Q: Which surface of the target does this antibody Fv cover? The target is a cupin domain-containing protein from Actinomycetota.

Target: MKFEFVTGAPISEEQALREAAEMGLHAIAYDHQQTEDSEVHFHEFNVNIWLISGEAAFATPDGEIYEAKSGCRLSAPAGWLHQELISPTHRLVLGTNIPASEWTQPIDKTEPGMLRA

Starting design: VH: QVQLLESGGKLVKPGGSLRLSCAASGFTFSDYNMIWIRQAPGKGLEWISYIKNDGSVKIYADSLMGRFTISRDNAKNSLYLQMNSLRTEDTAVYYCARLKKVEPSEYTYINPIDHWGQGTLVTVSS VL: DIVMTQSPLSLPVTPGEPASISCRSSQSVKNKNGYNQLEWYLQKPGQSPQLLIYLASDRFSGVPDRFSGSGSGTDFTLKISRVEAEDAGVYYCMQGLFPRYTFGGGTKVEIK

Predicted complex (target, then binder):
Amino acid sequence: MKFEFVTGAPISEEQALREAAEMGLHAIAYDHQQTEDSEVHFHEFNVNIWLISGEAAFATPDGEIYEAKSGCRLSAPAGWLHQELISPTHRLVLGTNIPASEWTQPIDKTEPGMLRA
Amino acid sequence: QVQLLESGGKLVKPGGSLRLSCAASGFTFSDYNMIWIRQAPGKGLEWISYIKNDGSVKIYADSLMGRFTISRDNAKNSLYLQMNSLRTEDTAVYYCARLKKVEPSEYTYINPIDHWGQGTLVTVSS
Amino acid sequence: DIVMTQSPLSLPVTPGEPASISCRSSQSVKNKNGYNQLEWYLQKPGQSPQLLIYLASDRFSGVPDRFSGSGSGTDFTLKISRVEAEDAGVYYCMQGLFPRYTFGGGTKVEIK
């Protein structure tokens, strides 16, 4: 799996959940607000994000910034370094290859040895 | 000796589709991020789409509303724009353009447009 | 989107005289490192645009030193110290904040 970021026409929550299911992902929809820029971190799982409404922004350590609006899709492999930037409340679908009940703490990982074997 | 040559512009009817191509030469195409820009007759410049060098990132102007798809084939040194559901307001000269690679420093998003193709005219009319 | 507003829309200039073009953005064009992501392009009659200035003030390779850019944040200026006939054309500012790019409406410089 590789990092991908694609903008597109607005997508409904129902369609995003259907796409996630067709990919075999564990998916949930929720509202999020990023009240400050996060630390640079990664996750132990593959991430797929459909932005349903509102706006969000992600940065990489090399300074690239991905501004997402309704219809944006982002996918990233486990270990992808990123930072969530300050954003207002937005609604998204999150799809992962590992169910949330199996995630280890901390969810936002900062040390390279924290990747699953 | 950097060259970008657009092709495929022609007269099409509203509701039609058209695929533009851009042939790149004189540089390592797979190292460069690319964009499409258009200019309606007698009007200014409008950025319409961006694609990262490896094709992993594709960004479109909001006004396109999913009607256009950018793609690249690095093995053929080619950039593409698929245009669907064409409207009269899509009439323009379409430019393929290359974003300059910035030398290593404390920043990474200084990507001016350092080369433009000659453009290809798309006319959408009954 | 960040709106870029240029003035004047048309600028007739006598050869040898200075010219000044203003560009204003609806919000700051500084990136996270504090650099102004503001560029100037010239489109000569019948030609594709060409890069003149990036980072608000840095001349691109081969651009004559009579072209200078200045400004910060939301207000920017392109100056031509002594206009030459070959400088005729339409000048565009552009904000280059990734991933969204927007151009100003253009300033047509005409040589009298």
């Amino acid at each position: 799996m590789k990092f991908e970021f694609v903008t597109g026409a607005p997508i409904s929550e129902e369609q995003a959940l259907r796409e996630a299911a067709e990919m075999g992902l564990h998916a949930i929809a929720y509202d999020h607000q990023q009240t400050e820029d996060s630390e640079v971190h990664f996750h132990e799982f593959n991430v797929n994000i459909w932005l349903i409404s509102g706006e969000a922004a992600f940065a990489t350590p090399d300074g690239e910034i991905y501004e997402a609006k309704s219809g944006c899709r982002l996918s990233a492999p486990a270990g992808w370094l990123h930072q969530e930037l300050i954003s207002p409340t937005h609604r998204l679908v999150l799809g992962t290859n590992i169910p949330a009940s199996e995630w280890t703490q901390p969810i936002d990982k900062t040390e390279p040895g924290m990747l699953r074997a | 000796q950097v060259q970008l040559l657009e092709s495929g512009g022609k007269l099409v009817k509203p509701g039609g589709s058209l695929r533009l191509s851009c042939a790149a030469s004189g540089f390592t195409f797979s190292d460069y991020n690319m964009i499409w820009i258009r200019q309606a007759p007698g009007k200014g410049l409008e950025w319409i789409s961006y694609i990262k060098n490896d094709g992993s990132v594709k960004i479109y102007a909001d006004s396109l509303m999913g009607r256009f798809t950018i793609s690249r084939d690095n093995a053929k040194n080619s950039l593409y724009l698929q245009m669907n559901s064409l409207r009269t307001e899509d009439t323009a000269v379409y430019y393929c353009a290359r974003l300059k690679k910035v030398e290593p420093s404390e920043y990474t998003y200084i990507n001016p447009i350092d080369h433009w193709g000659q453009g290809t005219l798309v006319t959408v009319s009954s | 989107d960040i709106v870029m507003t240029q003035s004047p829309l048309s600028l007739p200039v006598t050869p040898g005289e200075p010219a000044s073009i203003s560009c204003r953005s609806s919000q700051s064009v500084k990136n996270k490192n504090g650099y102004n992501q503001l560029e100037w392009y010239l489109q000569k009659p019948g030609q594709s645009p060409q890069l003149l200035i990036y980072l608000a003030s840095d001349r691109f390779s081969g651009v004559p030193d009579r072209f200078s850019g200045s400004g910060s944040g939301t207000d920017f200026t392109l100056k031509i110290s002594r206009v030459e006939a070959e400088d005729a054309g339409v000048y565009y500012c552009m904000q280059g904040l990734f991933p969204r790019y927007t151009f100003g409406g253009g300033t047509k410089v005409e040589i009298k």

A: It covers the N-terminal strand around Phe5, the stretch from Asp62 to Lys69, and neighboring loops. All structures and binding effects here are computed, and none has been measured. Binder residues are marked HC (heavy chain) or LC (light chain), unmarked residues are the target's, and numbering is sequential along each chain.

Q: The first design swaps LC phenylalanine 98 to leucine in CDR-L3, where the ring rests on Ile65 and Tyr66. How does predicted affinity compare?

A: It is predicted to be higher, making this the current lead. Leucine keeps Ile65 and trades Tyr66 for Glu67, while HC Lys52 loses its salt bridge to Glu64. A smaller hydrophobic side chain may fit this strand more easily.

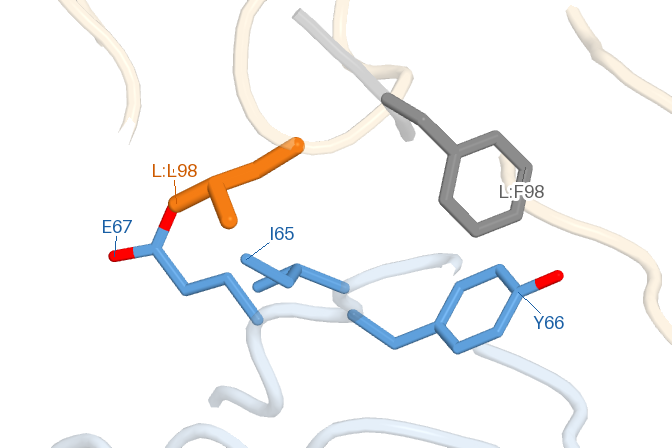
LC phenylalanine 98 to leucine beside Ile65, Tyr66 and Glu67, with the old side chain gray, the new orange and target residues blue. Only one of the repeated predictions is pictured each time, with dashes for its possible hydrogen bonds; the discussion ignores those that don't recur across predictions.

Q: Next come HC tyrosine 109 to phenylalanine and HC proline 112 to valine, in CDR-H3. The tyrosine touches Asp62 and Gly63; the proline has no stable contact. Is the modeled binder stronger or weaker?

A: Stronger, by prediction, and both swaps join the current lead. HC Phe109 lies against Gly63 and Glu64, while HC Val112 finds no steady partner. HC Tyr50 gains a hydrogen bond to Tyr66, and HC Asp62 loses its salt bridge to Lys69. The loop may settle better, but neither swap can be credited alone.

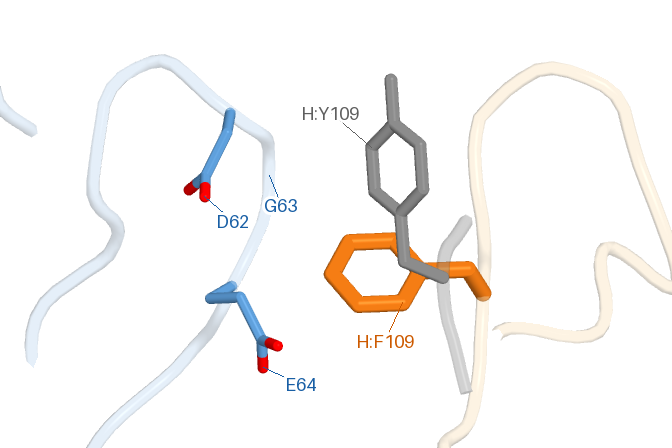
HC tyrosine 109 to phenylalanine beside Asp62, Gly63 and Glu64.

Q: Would HC glutamate 106 to threonine with LC lysine 32 to arginine make a better candidate? The glutamate has no steady partner; the lysine, in CDR-L1, pairs with Asp37 and touches Ile65.

A: Predicted binding is about the same, so the lead stands. LC Arg32 pairs with Glu67, touches Ile65 and Leu85, and hydrogen-bonds to the Ile86 backbone. Losses, including the contact of LC Leu98 with Ile65, may offset those gains.

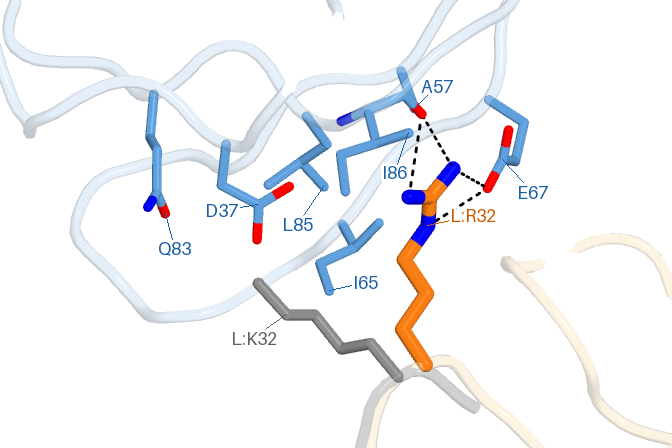
LC lysine 32 to arginine among Asp37, Ile65, Glu67, Leu85 and Ile86.

Q: Take HC tyrosine 107 to asparagine, HC phenylalanine 109 to leucine, LC glutamine 37 to arginine and LC leucine 98 to phenylalanine. Only HC Phe109, on Gly63 and Glu64, and LC Leu98, on Ile65 and Glu67, have steady contacts. Does predicted affinity fall?

A: Yes, it is expected to. HC Leu109 only grazes Asp62 and Gly63, LC Phe98 returns to Ile65 and Tyr66, and the other two remain unengaged. Undoing the first swap plausibly contributes.

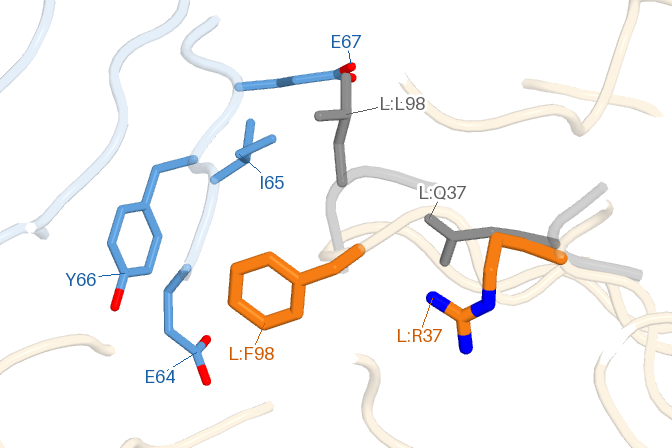
LC leucine 98 to phenylalanine and LC glutamine 37 to arginine, with Glu64 through Glu67.

Q: Imagine HC tyrosine 50 to histidine, HC serine 56 to tyrosine, HC lysine 58 to glutamate and LC leucine 98 to glycine. In CDR-H2, HC Tyr50 bonds to Tyr66, while HC Ser56 and HC Lys58 pair backbone to backbone with the N-terminal strand. LC Leu98 covers Ile65 and Glu67. How does this compare?

A: Predicted affinity is far lower. No reliable bound arrangement emerges, so the new contacts are unknown. Disturbing several contact points together may be too much.

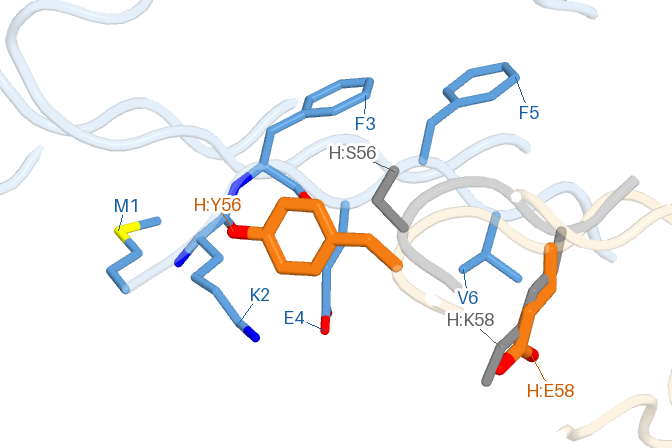
HC serine 56 to tyrosine and HC lysine 58 to glutamate, overlaid on the lead's pose beside Met1 through Val6.

Q: LC asparagine 33 has no lasting contact. Is the modeled binder stronger or weaker with a swap to arginine?

A: Weaker, the predictions say. Arginine reaches Ile65 and hydrogen-bonds to Gln83, but HC Tyr50 leaves Tyr66 for Glu64. The local gain may come at the expense of aromatic packing elsewhere.

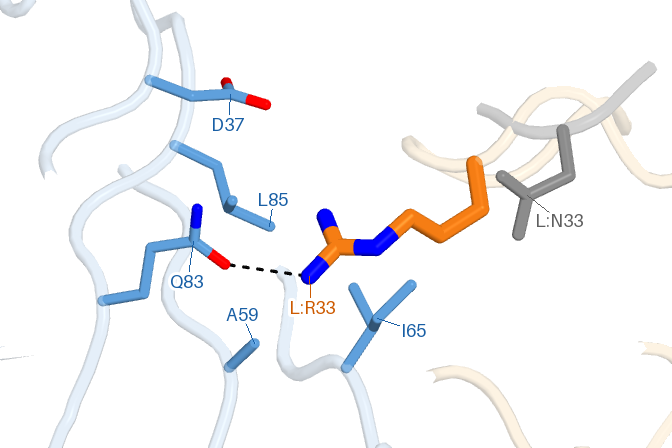
LC asparagine 33 to arginine near Asp37, Ile65 and Gln83.

Q: What about HC serine 56 to threonine, HC valine 57 to threonine, LC lysine 32 to tyrosine and LC proline 99 to serine? The serine and valine meet Phe3 and Phe5, the valine and proline touch Tyr66, and the lysine pairs with Asp37.

A: It is predicted to be a much weaker candidate, with no dependable placement on the target. Putting hydroxyls against aromatic rings may be costly, though no single cause can be isolated.

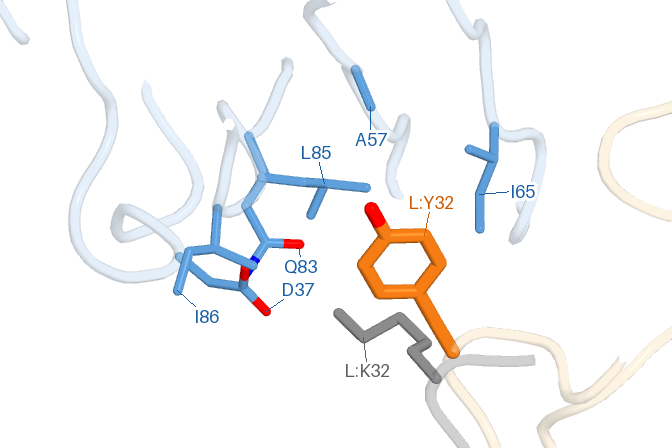
LC lysine 32 to tyrosine near Asp37, Ile65 and Leu85.

Q: LC Arg100 sits near Lys69, another positive charge. Does LC arginine 100 to glutamate reduce computed affinity?

A: Yes, computed affinity drops sharply. Despite its complementary charge, glutamate finds no steady partner. HC Tyr50 loses Tyr66, and HC Lys52 loses a salt bridge to the target's Asp62, so the cost seems to lie in a wider shift of the interface.

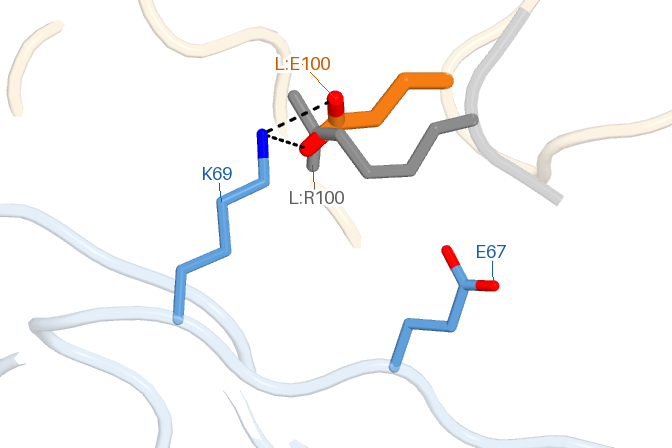
LC arginine 100 to glutamate with Glu67 and Lys69.

Q: Suppose the swaps are HC tyrosine 50 to tryptophan, HC isoleucine 59 to valine, LC leucine 98 to isoleucine and LC proline 99 to tyrosine. LC Leu98 touches Ile65 and Glu67, the other three touch Tyr66, and HC Ile59 also meets Thr7. How does that compare?

A: Expected affinity is far lower. HC Trp50 has no stable contact, HC Val59 keeps only Thr7, LC Ile98 keeps only Glu67, and LC Tyr99 bonds to Glu64. None of them holds Tyr66, which probably matters.

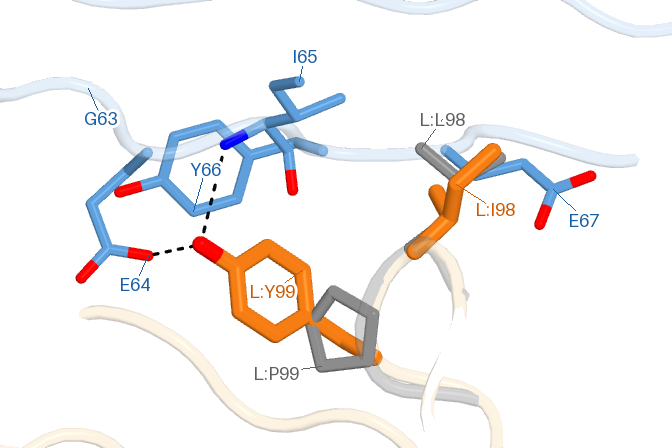
LC proline 99 to tyrosine and LC leucine 98 to isoleucine along Gly63 through Glu67.

Q: Another design combines HC glutamate 106 to threonine, LC lysine 32 to arginine, LC asparagine 33 to arginine and LC arginine 100 to glutamate. LC Lys32 holds Asp37 and Ile65, LC Arg100 neighbors Lys69, and the others lack steady contacts. Stronger or weaker in the predictions?

A: Predicted stronger, and all four swaps enter the current lead. LC Arg32 pairs with Glu67, rests on Leu85 and bonds to the Ile86 backbone. LC Arg33 brushes Asp37 and Ile65, while HC Thr106 and LC Glu100 stay unengaged. Salt bridges form from HC Lys101 to Glu64 and from HC Asp62 to Lys69, although CDR-L3 loses some packing. Tried separately, the components are neutral or harmful, so they seem to depend on one another. The contacts don't fully explain how.

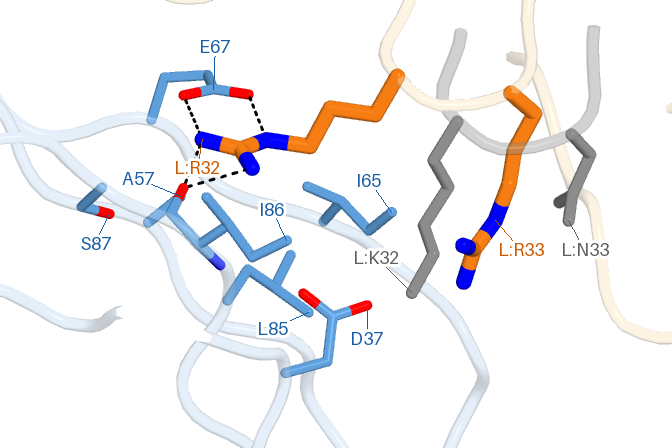
LC lysine 32 to arginine and LC asparagine 33 to arginine among Asp37, Ile65, Glu67, Leu85 and Ile86.

Q: What kind of candidate results from HC asparagine 33 to histidine, HC serine 56 to tyrosine, HC lysine 58 to serine and LC arginine 32 to asparagine? HC Asn33 bonds to Glu64, HC Ser56 and HC Lys58 hold the N-terminal strand, and LC Arg32 spans Glu67, Leu85 and Ile86.

A: A much weaker one, by prediction, and its position on the target is uncertain. Both designs with HC Tyr56 end this way, which suggests crowding, but each carries other swaps.

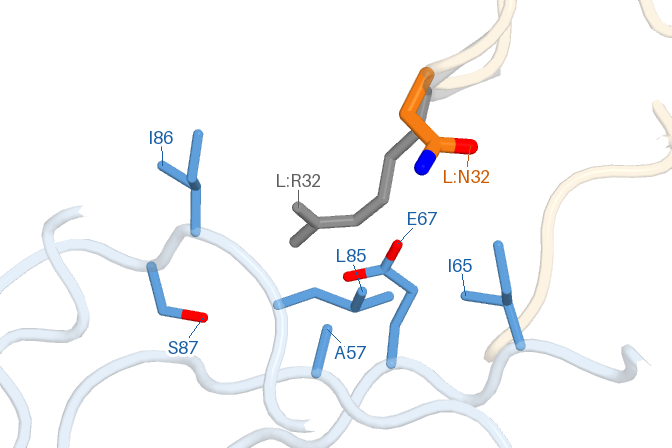
LC arginine 32 to asparagine, overlaid on the lead's pose near Glu67, Leu85 and Ile86.

Q: Does HC asparagine 33 to lysine with LC leucine 98 to proline lower modeled affinity? The asparagine bonds to Glu64, and the leucine now just skims Glu67.

A: Yes, modeled affinity falls. HC Lys33 forms a salt bridge with Glu64 and LC Pro98 rests on Glu67, but HC Lys101 loses Glu64. The two lysines may compete for one carboxylate, and proline may also strain its loop.

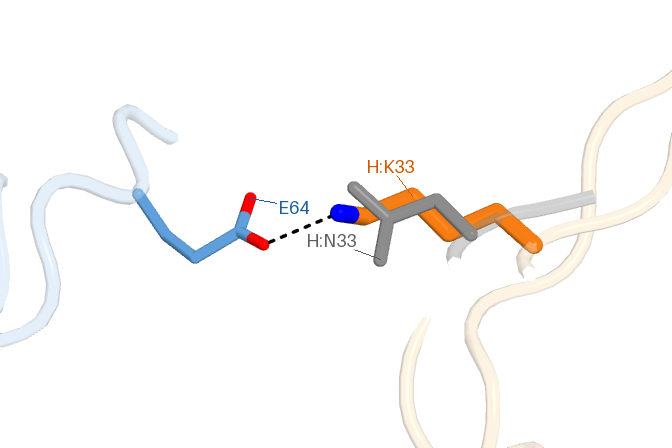
HC asparagine 33 to lysine beside Glu64.

Q: Picture HC serine 56 to valine, HC lysine 101 to arginine, LC arginine 33 to leucine and LC proline 99 to asparagine. The serine meets Phe3 and Phe5, the lysine pairs with Glu64, the arginine brushes Asp37 and Ile65, and the proline touches Glu67 and Lys69. How does it compare?

A: Predicted affinity is much lower. HC Val56 adds packing on Lys2 and Glu4, HC Arg101 bonds to the backbone of the target's Asp62, LC Leu33 disengages, and LC Asn99 bonds to Glu64. The salt bridges from HC position 101 to Glu64 and LC Arg32 to Glu67 disappear, perhaps outweighing the additions.

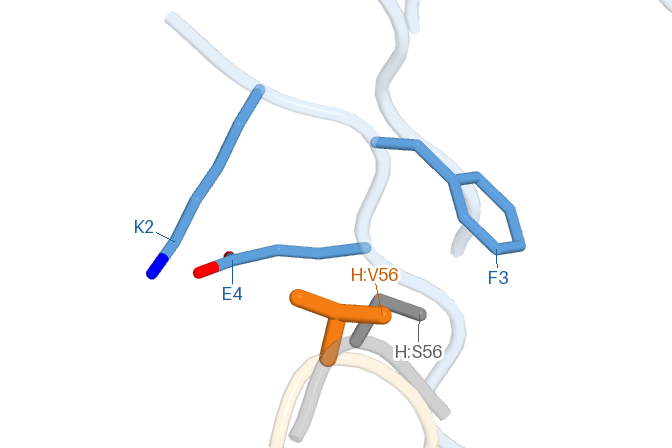
HC serine 56 to valine beside Lys2, Phe3 and Glu4.

Q: And LC arginine 32 to histidine alone, where arginine engages Glu67, Leu85 and Ile86? Is the prediction stronger or weaker?

A: Weaker binding is predicted. Histidine touches all three, adds Ala57 and keeps the bond to the Ile86 backbone, but forms no salt bridge with Glu67. Shorter and mostly neutral, it probably cannot replace arginine's charge.

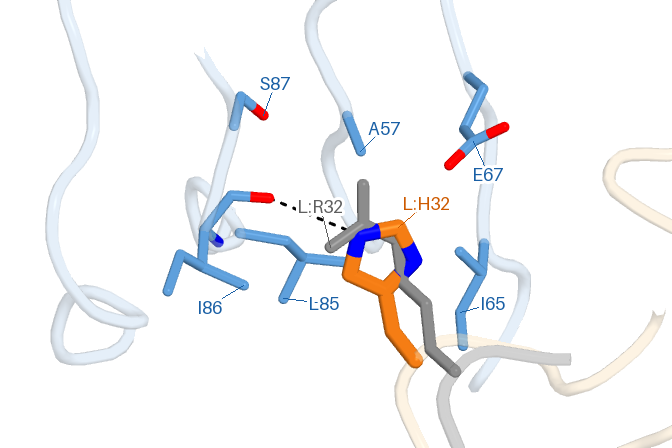
LC arginine 32 to histidine among Ala57, Glu67, Leu85 and Ile86.

Q: Would HC asparagine 53 to tyrosine with HC valine 57 to leucine be a better or poorer candidate? The asparagine has no regular contact; the valine sits against Phe3, Phe5 and Tyr66.

A: Far poorer, by prediction. HC Tyr53 hardly reaches the target's Asp62. HC Leu57 keeps the aromatic contacts, but HC Lys58 loses Val6 and its backbone bond to Thr7, and HC Ile59 loses Thr7 too. Extra bulk from either swap may pry the strands apart.

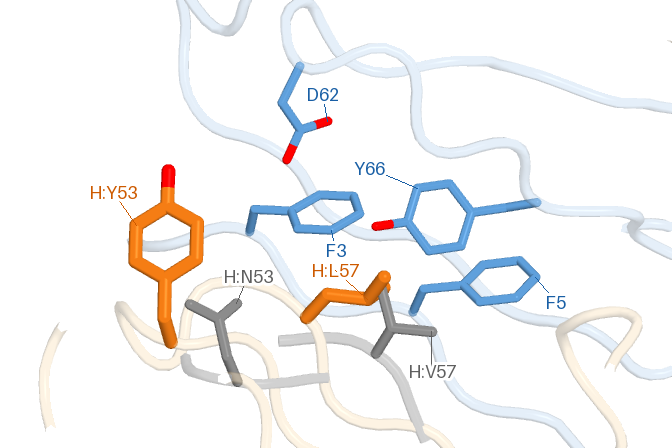
HC valine 57 to leucine and HC asparagine 53 to tyrosine with Phe3, Phe5, Asp62 and Tyr66.

Q: Consider HC lysine 52 to leucine, HC valine 57 to lysine, HC lysine 58 to isoleucine and HC isoleucine 59 to glutamine. HC Lys52 engages the target's Asp62 and Tyr66; the others line the N-terminal strand, with the valine and isoleucine also on Tyr66. Does expected affinity drop?

A: Yes, a large drop is predicted, with no trustworthy bound structure. A charge among aromatic rings and the removal of a salt bridge are plausible causes.

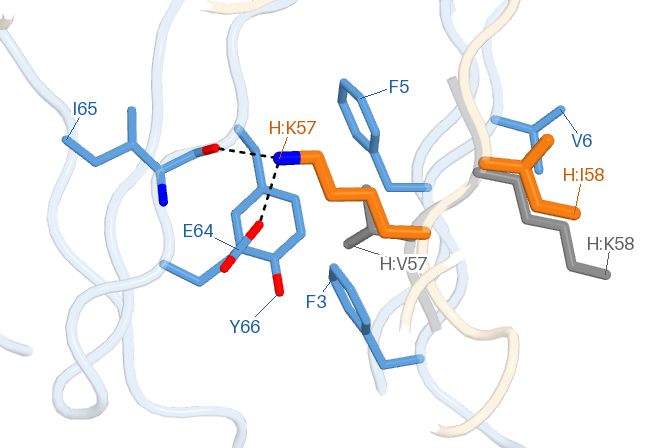
HC valine 57 to lysine and HC lysine 58 to isoleucine near Phe3, Phe5, Val6 and Tyr66.

Q: Imagine HC valine 57 to isoleucine, HC lysine 58 to leucine, HC isoleucine 59 to asparagine and LC arginine 32 to leucine. The HC residues cover the N-terminal strand and Tyr66; the arginine holds Glu67, Leu85 and Ile86. How does this compare?

A: Computed affinity is far lower. HC Ile57 keeps Phe3 and Tyr66 but loses Phe5, while HC Leu58 and HC Asn59 merely skim the strand. LC Leu32 meets Glu67 through packing and a backbone hydrogen bond, without a salt bridge. Lost strand pairing probably contributes.

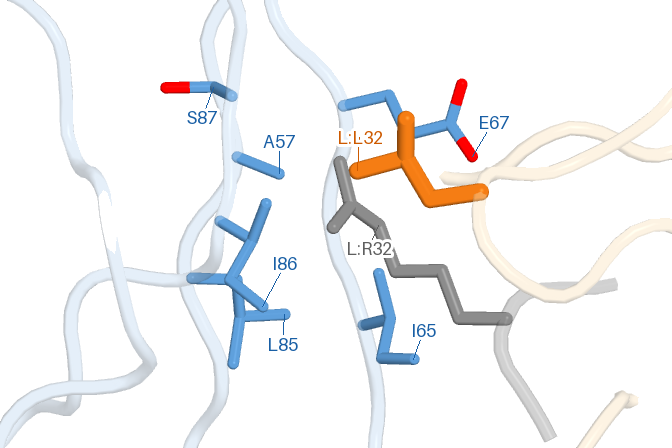
LC arginine 32 to leucine near Glu67, Leu85 and Ile86.

Q: Which design is best overall?

A: The current lead, predicted to bind far better than the start. It carries HC Thr106, HC Phe109, HC Val112, LC Arg32, LC Arg33, LC Leu98 and LC Glu100.

Final design: VH: QVQLLESGGKLVKPGGSLRLSCAASGFTFSDYNMIWIRQAPGKGLEWISYIKNDGSVKIYADSLMGRFTISRDNAKNSLYLQMNSLRTEDTAVYYCARLKKVEPSTYTFINVIDHWGQGTLVTVSS VL: DIVMTQSPLSLPVTPGEPASISCRSSQSVKNRRGYNQLEWYLQKPGQSPQLLIYLASDRFSGVPDRFSGSGSGTDFTLKISRVEAEDAGVYYCMQGLLPEYTFGGGTKVEIK

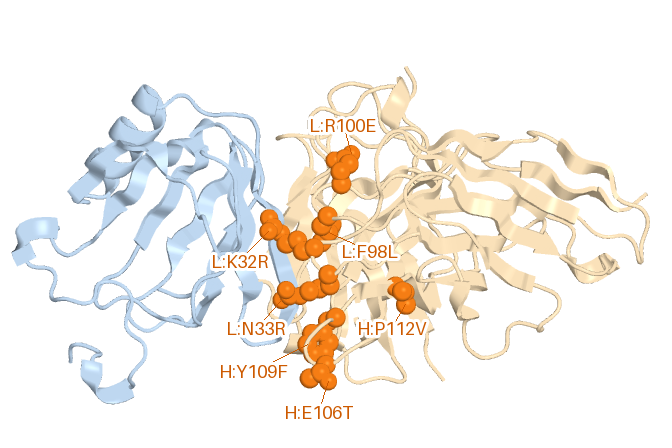
The final complex, with the target pale blue, the binder pale orange and side chains that differ from the start as orange spheres.

Q: What does this target want from a binder?

A: The predictions favor keeping CDR-H2 paired with the N-terminal strand, through backbone bonds from HC Ser56 and HC Lys58. They favor compact, hydrophobic HC Val57 against Phe3, Phe5 and Tyr66, with HC Tyr50 and HC Ile59 also packing around Tyr66. For the acidic residues they favor positive partners: HC Lys52 for the target's Asp62, HC Lys101 for Glu64, supported by neutral HC Asn33, and LC Arg32 for Glu67. HC Asp62 complements Lys69, and leucine is preferred to phenylalanine at LC position 98.

They disfavor designs that add bulk or polarity at the aromatic patch, crowd Glu64 with another lysine, or remove the charge of LC Arg32, though much of that evidence comes from grouped swaps. An added contact can cost a better one elsewhere, and a swap that fares poorly alone can belong to a favored combination.